Substitutions in a two-helix minibinder against a YegP family protein

The target is a YegP family protein from Bacteroidota, possibly one domain of a longer chain: MSTNTSLKCKFEVFRSTVNNQFYFRLRAENSEPIFSSEGYIRKSDCLSGVTSVRKHATQEQYYNRLGQAANLYFTLEASNGEPLGRSEMYTTLAAREIGIASVKANAPLAPIVDLTVVNA
The starting binder is a 66-residue minibinder: RNLLSLSDDDLDALLSIYLVKIDRAHRKIGSASSPGERRRWERIRARLKREYHAVKAAQAIARALQ

A model of the two together, with the target as the first chain:
């Protein structure tokens, strides 16, 4: 088992040309986004969202297990009910649980890679 | 819209947009006041899931071409 797998988890902050909004995603070691935000108009709110995920991610009560059949997913909600983000779709219950465990283990410590910064 | 012309970041943004809409549809199904309303939201959710998976497929194709 690779000891470096969880060390490659990272939050990426990026801006989309689809709607010019900011998003964050948490990537697993295989480069799959395992948790992603909705769009933010302001980058500062997007960064605050990452901070909030870090604070809530270790606590089972903030996760909701959703979906059915081959379209299983989870959400993370803050204590005030604010949605923090959601997983990708999984085809099995076991895969969803691995995804939750990965977010719990890595979100508090995952570094932020700000993809909106250019060489300027 | 040509999905294969979008960057990986733009495809991820679209996936997030669809996931938000799917989650909203799920909540609407759970709070539906009639069987007719529930069936309407179930049809909307089914369409959104198909569209989500179309974006996922375009992303897989784009990554394979790199």
């Amino acid at each position: 088992m690779s000891t470096n797998t969880s060390l490659k988890c990272k939050f990426e902050v990026f801006r989309s040309t689809v709607n010019n909004q900011f998003y964050f995603r948490l990537r697993a070691e295989n480069s799959e986004p395992i948790f992603s935000s909705e769009g933010y108009i302001r980058k500062s709110d997007c960064l605050s969202g990452v901070t909030s995920v870090r604070k809530h991610a270790t606590q089972e009560q903030y996760y909701n297990r959703l979906g059915q059949a081959a379209n299983l997913y989870f959400t993370l909600e803050a204590s005030n009910g604010e949605p923090l983000g959601r997983s990708e779709m999984y085809t099995t219950l076991a895969a969803r649980e691995i995804g939750i465990a990965s977010v719990k283990a890595n979100a508090p410590l995952a570094p932020i890679v700000d993809l909106t910064v250019v060489n300027a | 819209r040509n999905l294969l012309s979008l960057s990986d970041d733009d495809l991820d943004a679209l996936l997030s947009i669809y996931l938000v809409k799917i989650d909203r549809a799920h909540r609407k199904i759970g709070s539906a006041s009639s069987p007719g309303e529930r069936r309407r939201w179930e049809r909307i959710r089914a369409r959104l899931k198909r569209e989500y998976h179309a974006v996922k497929a375009a992303q897989a194709i784009a990554r394979a071409l790199q």
All structures here are predicted, and every verdict on binding is computed from the interfaces in those models, not measured.

The first mutant carries R45Q + Y52D, both on helix 2 of the binder, and is predicted to impair binding severely. In the starting design, Y52 lies against target M89 and its side chain hydrogen-bonds to that residue's backbone, while R45 only grazes target Q68. The mutant is not placed reliably on the target, so its new contacts cannot be read. Losing the aromatic ring at 52 may matter, but the pair leaves the two effects unseparated. The starting design remains the incumbent.

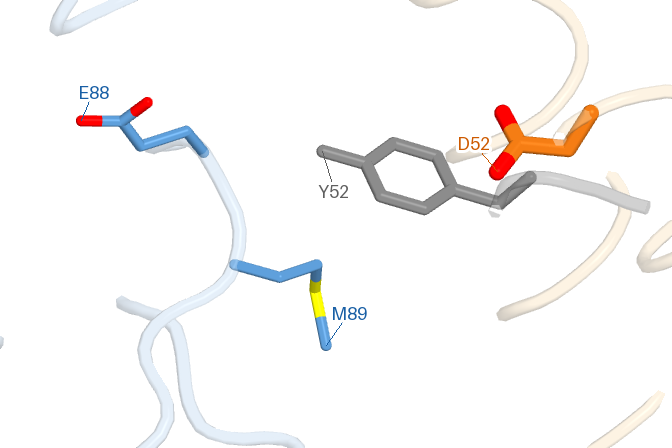
Close-up of Y52D, with the old side chain in gray, the new one in orange and target residues E88 and M89 in blue. In every panel, a dashed line is a polar contact in that particular model; the text counts only contacts that most of the models share.

Q59R, on helix 2, is predicted to improve binding. Q59 has no lasting contact with the target, whereas R59 forms a salt bridge with target E88. Binder D12 also comes near E88, an approach of two negative charges that should not help in itself. The likely reason for the gain is the new pairing of opposite charges. The Q59R mutant becomes the incumbent.

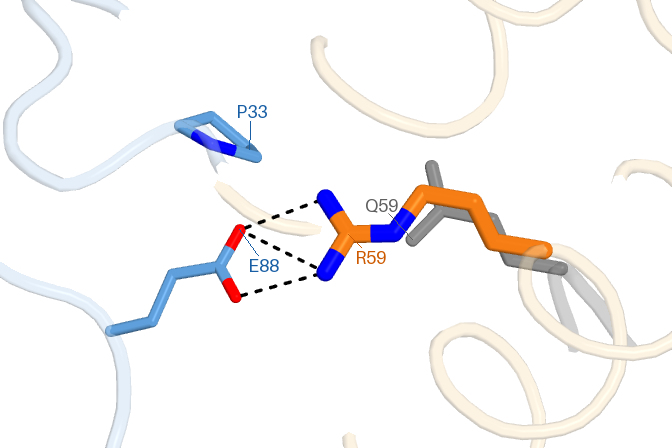
Close-up of Q59R, with target residues P33 and E88 drawn.

R59A revisits the same position, and its predicted affinity is lower than the incumbent's. Alanine is short and uncharged, so the salt bridge to target E88 disappears and nothing replaces it. Binder D12 no longer sits near E88, and binder D23 loses its contact with target Y73. Taken with the previous mutant, this suggests that a positive charge facing E88 is useful. R59 stays.

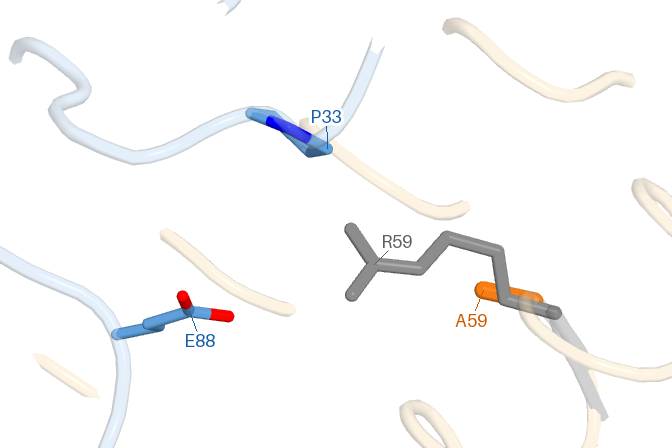
Close-up of R59A, with target residues P33 and E88 drawn.

D8S + A13F changes two positions on helix 1, and the mutant ranks far worse. In the incumbent, D8 forms a salt bridge with target R27, and A13 lies against target Y23. The model gives no trustworthy placement for the mutant, so the fate of these contacts is unknown. Serine cannot supply the negative charge of D8, and phenylalanine is much bulkier than alanine; either change could be responsible. The incumbent is unchanged.

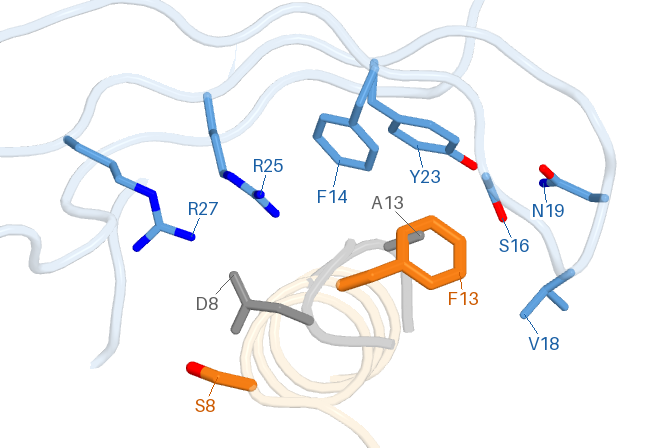
Close-up of D8S + A13F, with target residues F14, S16, V18, N19, Y23, R25 and R27 drawn.

K49L, on helix 2, is predicted to improve binding. Lysine and leucine both rest against target N71, so the local contact looks much the same before and after. The other recorded change is on helix 1, where binder D8 gains a salt bridge with target R25. How a substitution at 49 would bring that about is not evident, and the contacts do not really explain the gain. L49 is carried forward alongside R59.

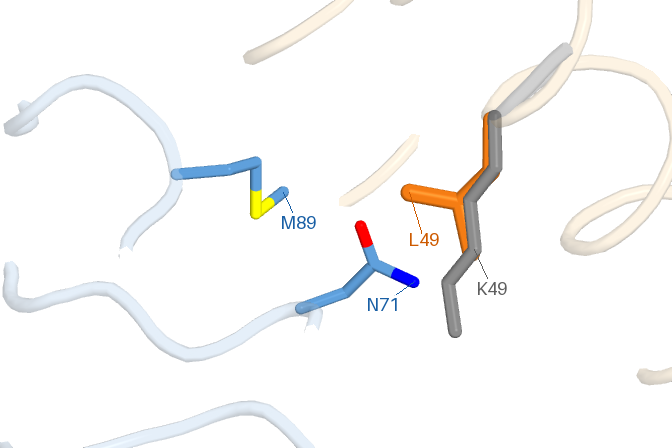
Close-up of K49L, with target residues N71 and M89 drawn.

D10A, on helix 1, is predicted to impair binding. D10 hydrogen-bonds to target S16 and T17, including the backbone of T17, and lies against T17 and V18. A10 keeps no lasting contact, probably because its small nonpolar side chain cannot replace those hydrogen bonds. Nearby, binder D8 loses its salt bridges with target R25 and R27, and D9 leaves target F14. New contacts, among them a salt bridge from binder D12 to R27, do not make up the difference. D10 is retained.

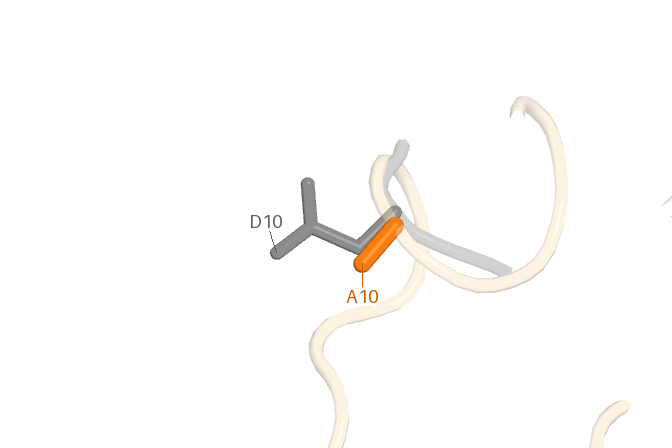
Close-up of D10A, the old binder laid onto the new pose, with no target residue close enough to be drawn.

L15M, on helix 1, leaves predicted affinity about where it was. L15 makes only marginal contact with target E88, and M15 rests against it more fully. Both side chains are nonpolar and of similar size, so a small effect is unsurprising, and the fuller contact with a charged residue brings no visible benefit. The incumbent keeps L15.

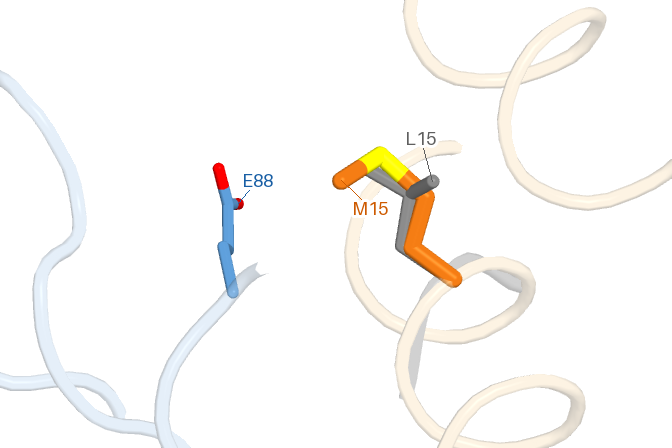
Close-up of L15M, with target residue E88 drawn.

D10E ranks worse than the incumbent. Glutamate keeps the negative charge of D10 but is longer, and it holds none of the contacts with target S16, T17 and V18. As with alanine, binder D8 loses both arginine partners and D9 loses F14, while binder D12 picks up a salt bridge with target R27. The charge alone therefore seems insufficient; the shorter acid appears to suit this spot better. D10 remains.

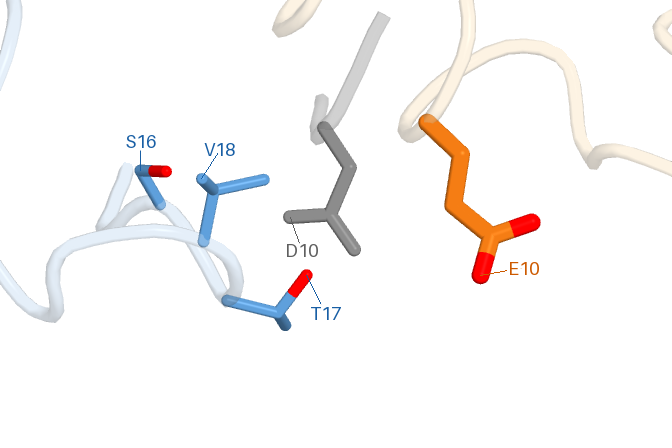
Close-up of D10E, with target residues S16, T17 and V18 drawn.

A13F is tested here without a partner, and it is expected to hurt binding badly. The phenylalanine touches more of the target than A13 does, reaching F14, S16 and V18 as well as Y23. Yet binder D8 loses its salt bridges with target R25 and R27, and D9 loses F14. A plausible reading is that the added bulk disturbs the neighboring acidic residues. It also shows that A13F is harmful without D8S, though the share of D8S in the earlier pair stays unknown. A13 is kept.

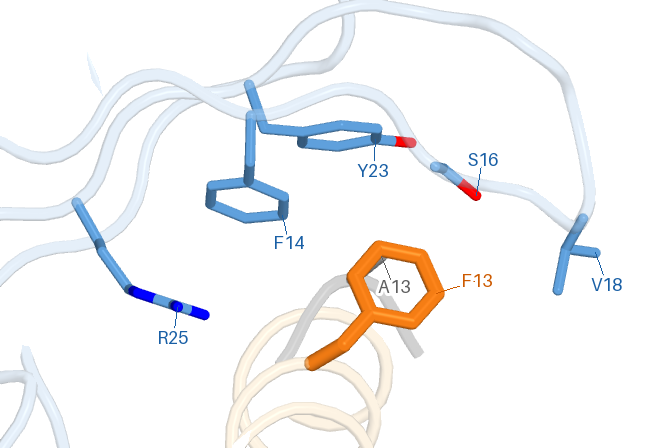
Close-up of A13F, with target residues F14, S16, V18, Y23 and R25 drawn.

With D10I, predicted affinity is lower. Isoleucine is nonpolar, so it cannot form the hydrogen bonds that D10 makes to target S16 and T17, and it settles into no lasting contact of its own. Binder D8 and D9 again lose their partners, R25, R27 and F14. Binder S16 gains a hydrogen bond to target S36, and binder L19 now lies against target E88, but the mutant still falls short. The incumbent stands.

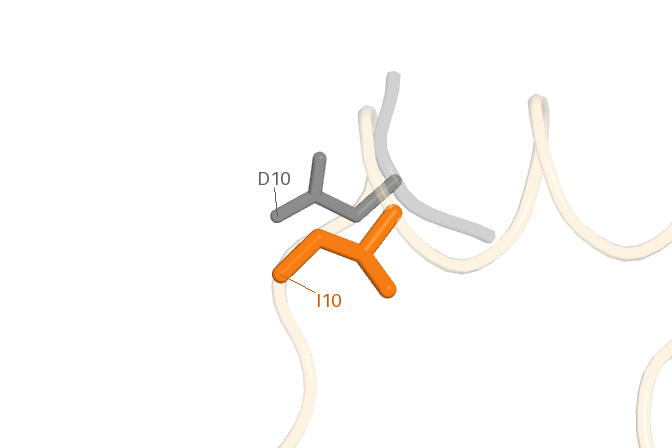
Close-up of D10I, the old binder laid onto the new pose, with no target residue close enough to be drawn.

I17K + L19S, both on helix 1, ranks about level with the incumbent. I17 and L19 each make only marginal contacts, I17 with target V18, N19 and Y23, and L19 with a group that includes R86 and M89. K17 and S19 touch even less. Binder D23 also loses a salt bridge with target R86, yet the prediction hardly moves. The weak starting contacts may explain why polar replacements cost so little, although opposing effects within the pair cannot be excluded. Neither substitution is adopted.

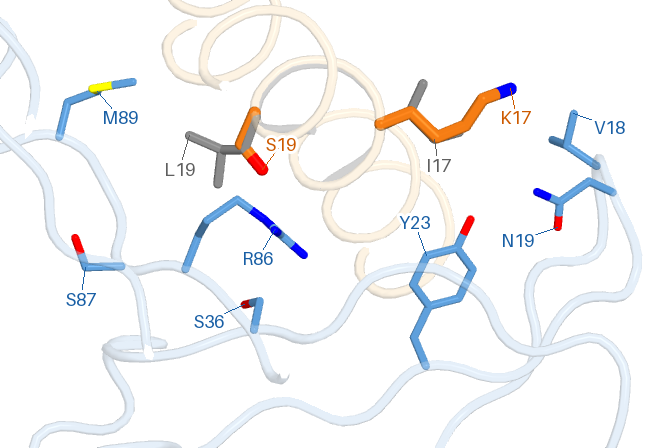
Close-up of I17K + L19S, with target residues V18, N19, Y23, S36, R86, S87 and M89 drawn.

D10Q is predicted to impair binding. Glutamine is polar and could in principle hydrogen-bond, but it is longer than aspartate and uncharged, and here it makes no lasting contact with the target. The hydrogen bonds to target S16 and T17 go, as do the contacts of binder D8 and D9 with R25, R27 and F14. Polarity by itself does not appear to stand in for aspartate. D10 stays in place.

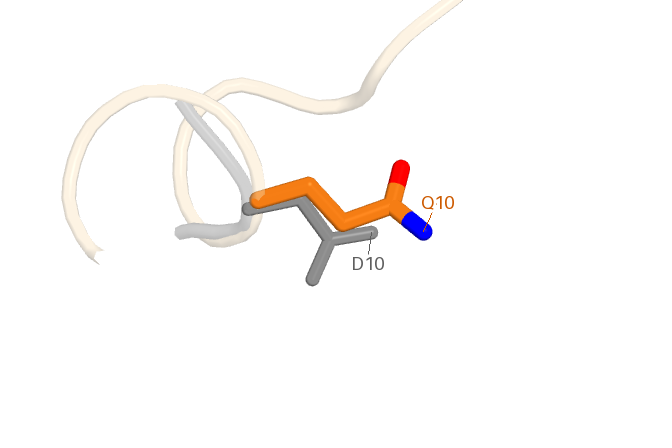
Close-up of D10Q, the old binder laid onto the new pose, with no target residue close enough to be drawn.

R27H + L49I, on helix 1 and helix 2 respectively, makes no appreciable difference to predicted affinity. Binder residue 27 has no lasting contact with the target either as arginine or as histidine. At 49, isoleucine only grazes target N71 and M89, where leucine rests against N71. Leucine and isoleucine are similar in size and both nonpolar, which fits the flat result. The incumbent keeps R27 and L49.

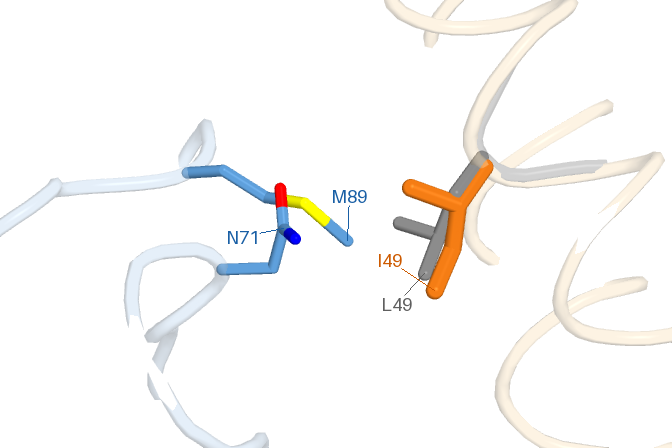
Close-up of L49I, with target residues N71 and M89 drawn.

A13L is predicted to impair binding severely. Leucine lies against target F14 and S16 instead of Y23, and binder S16 gains a hydrogen bond to target S36. Against that, binder D8 loses both salt bridges and D9 loses its contact with F14, as with phenylalanine at this position. Bulk, more than aromatic character, seems to be the trouble. A13 is retained.

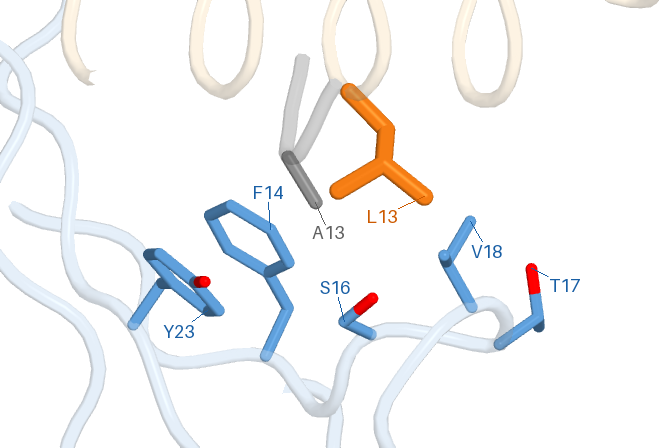
Close-up of A13L, with target residues F14, S16, T17, V18 and Y23 drawn.

Y52N ranks worse than the incumbent. Y52 uses its side chain to hydrogen-bond to the backbone of target M89 and also lies against that residue; N52 merely grazes it. Binder D23 loses its salt bridge with target R86 as well. Asparagine is polar but smaller and lacks the aromatic ring, which probably accounts for the thinner contact. Y52 is kept.

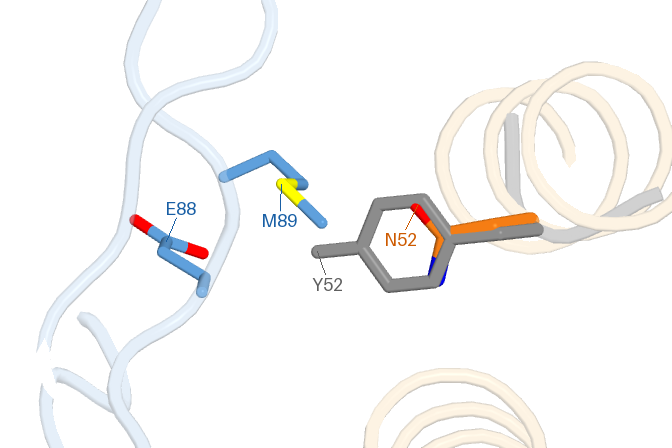
Close-up of Y52N, with target residues E88 and M89 drawn.

L49R brings no clear change in predicted affinity. Arginine still rests against target N71 and adds a hydrogen bond to target Q68, while binder H53 now lies against target M89. These extra contacts do not translate into a better rank, and the model offers no clear reason why. L49 remains in the incumbent.

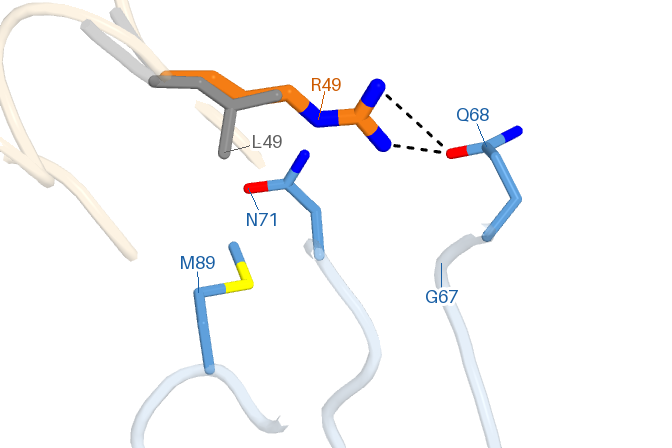
Close-up of L49R, with target residues G67, Q68, N71 and M89 drawn.

D10Y + L19K, on helix 1, is predicted to lower affinity greatly. The mutant has no dependable placement on the target, so its contacts cannot be compared. Tyrosine is much larger than aspartate and lacks its charge, which may be costly where D10 meets target S16 and T17. L19K is untested alone, so its part is unknown. The incumbent does not change.

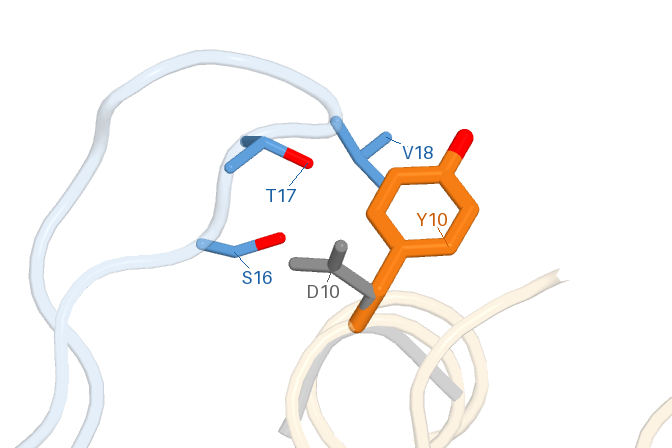
Close-up of D10Y, the variant laid onto the earlier design's pose, with target residues S16, T17 and V18 drawn.

V20R + H26F, both on helix 1, is predicted to improve binding. V20 lies against target E38 and R86; R20 keeps those contacts and adds a salt bridge with E38. H26 only grazes target L66, G67 and Y73, while F26 rests against G67, Q68 and Y73. Binder L19 also settles against target E88, and D23 against R86. The added charge pair and the larger aromatic surface are both plausible contributors, but the two substitutions are not separated. Both are adopted.

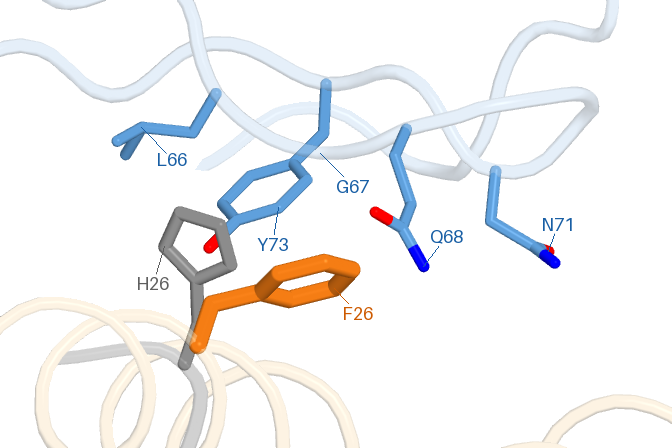
Close-up of H26F, with target residues L66, G67, Q68, N71 and Y73 drawn.

The best design overall is this mutant, which carries V20R + H26F + K49L + Q59R relative to the start and is predicted to bind far better than it: RNLLSLSDDDLDALLSIYLRKIDRAFRKIGSASSPGERRRWERIRARLLREYHAVKAARAIARALQ

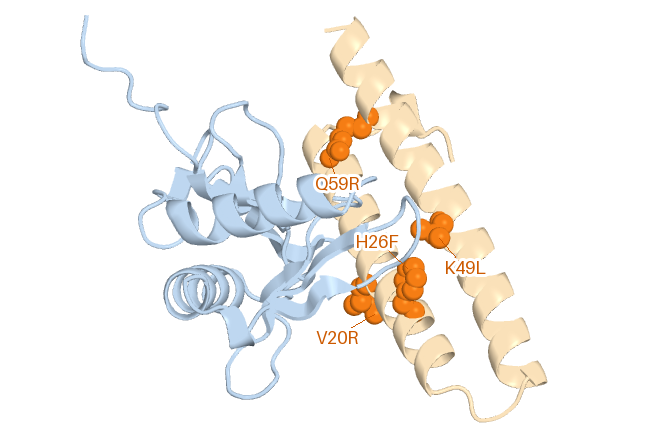
The whole final complex, with the target in pale blue, the binder in pale orange and the side chains that differ from the start as orange spheres.

Taken together, the predictions favor a binder whose first helix offers a short acid at 10 and a small residue at 13. Aspartate at 10 hydrogen-bonds to target S16 and T17, and alanine, glutamate, isoleucine and glutamine all rank worse there; tyrosine does too, though only alongside L19K. At 13, alanine is favored, and both leucine and phenylalanine are strongly disfavored, even though they touch the target. Binder D8, D9, D12 and D23 place negative charge near target R25, R27 and R86. That pattern looks worth preserving, but no substitution tests any of these acids alone.

On the second helix, the predictions favor tyrosine at 52, against target M89, and arginine at 59, opposite target E88. Position 49 is more permissive: leucine ranks above lysine, but arginine matches leucine, and so does isoleucine when paired with R27H, so neither charge nor greasiness explains the preference. Positions 15, 17 and 19 tolerate the milder changes tried, with 17 and 19 tested only together in that case. Arginine at 20, facing target E38, and phenylalanine at 26, near target Y73, are favored as a pair. The clearest things to avoid are bulk at 13, any tested replacement for aspartate at 10, and loss of the tyrosine at 52.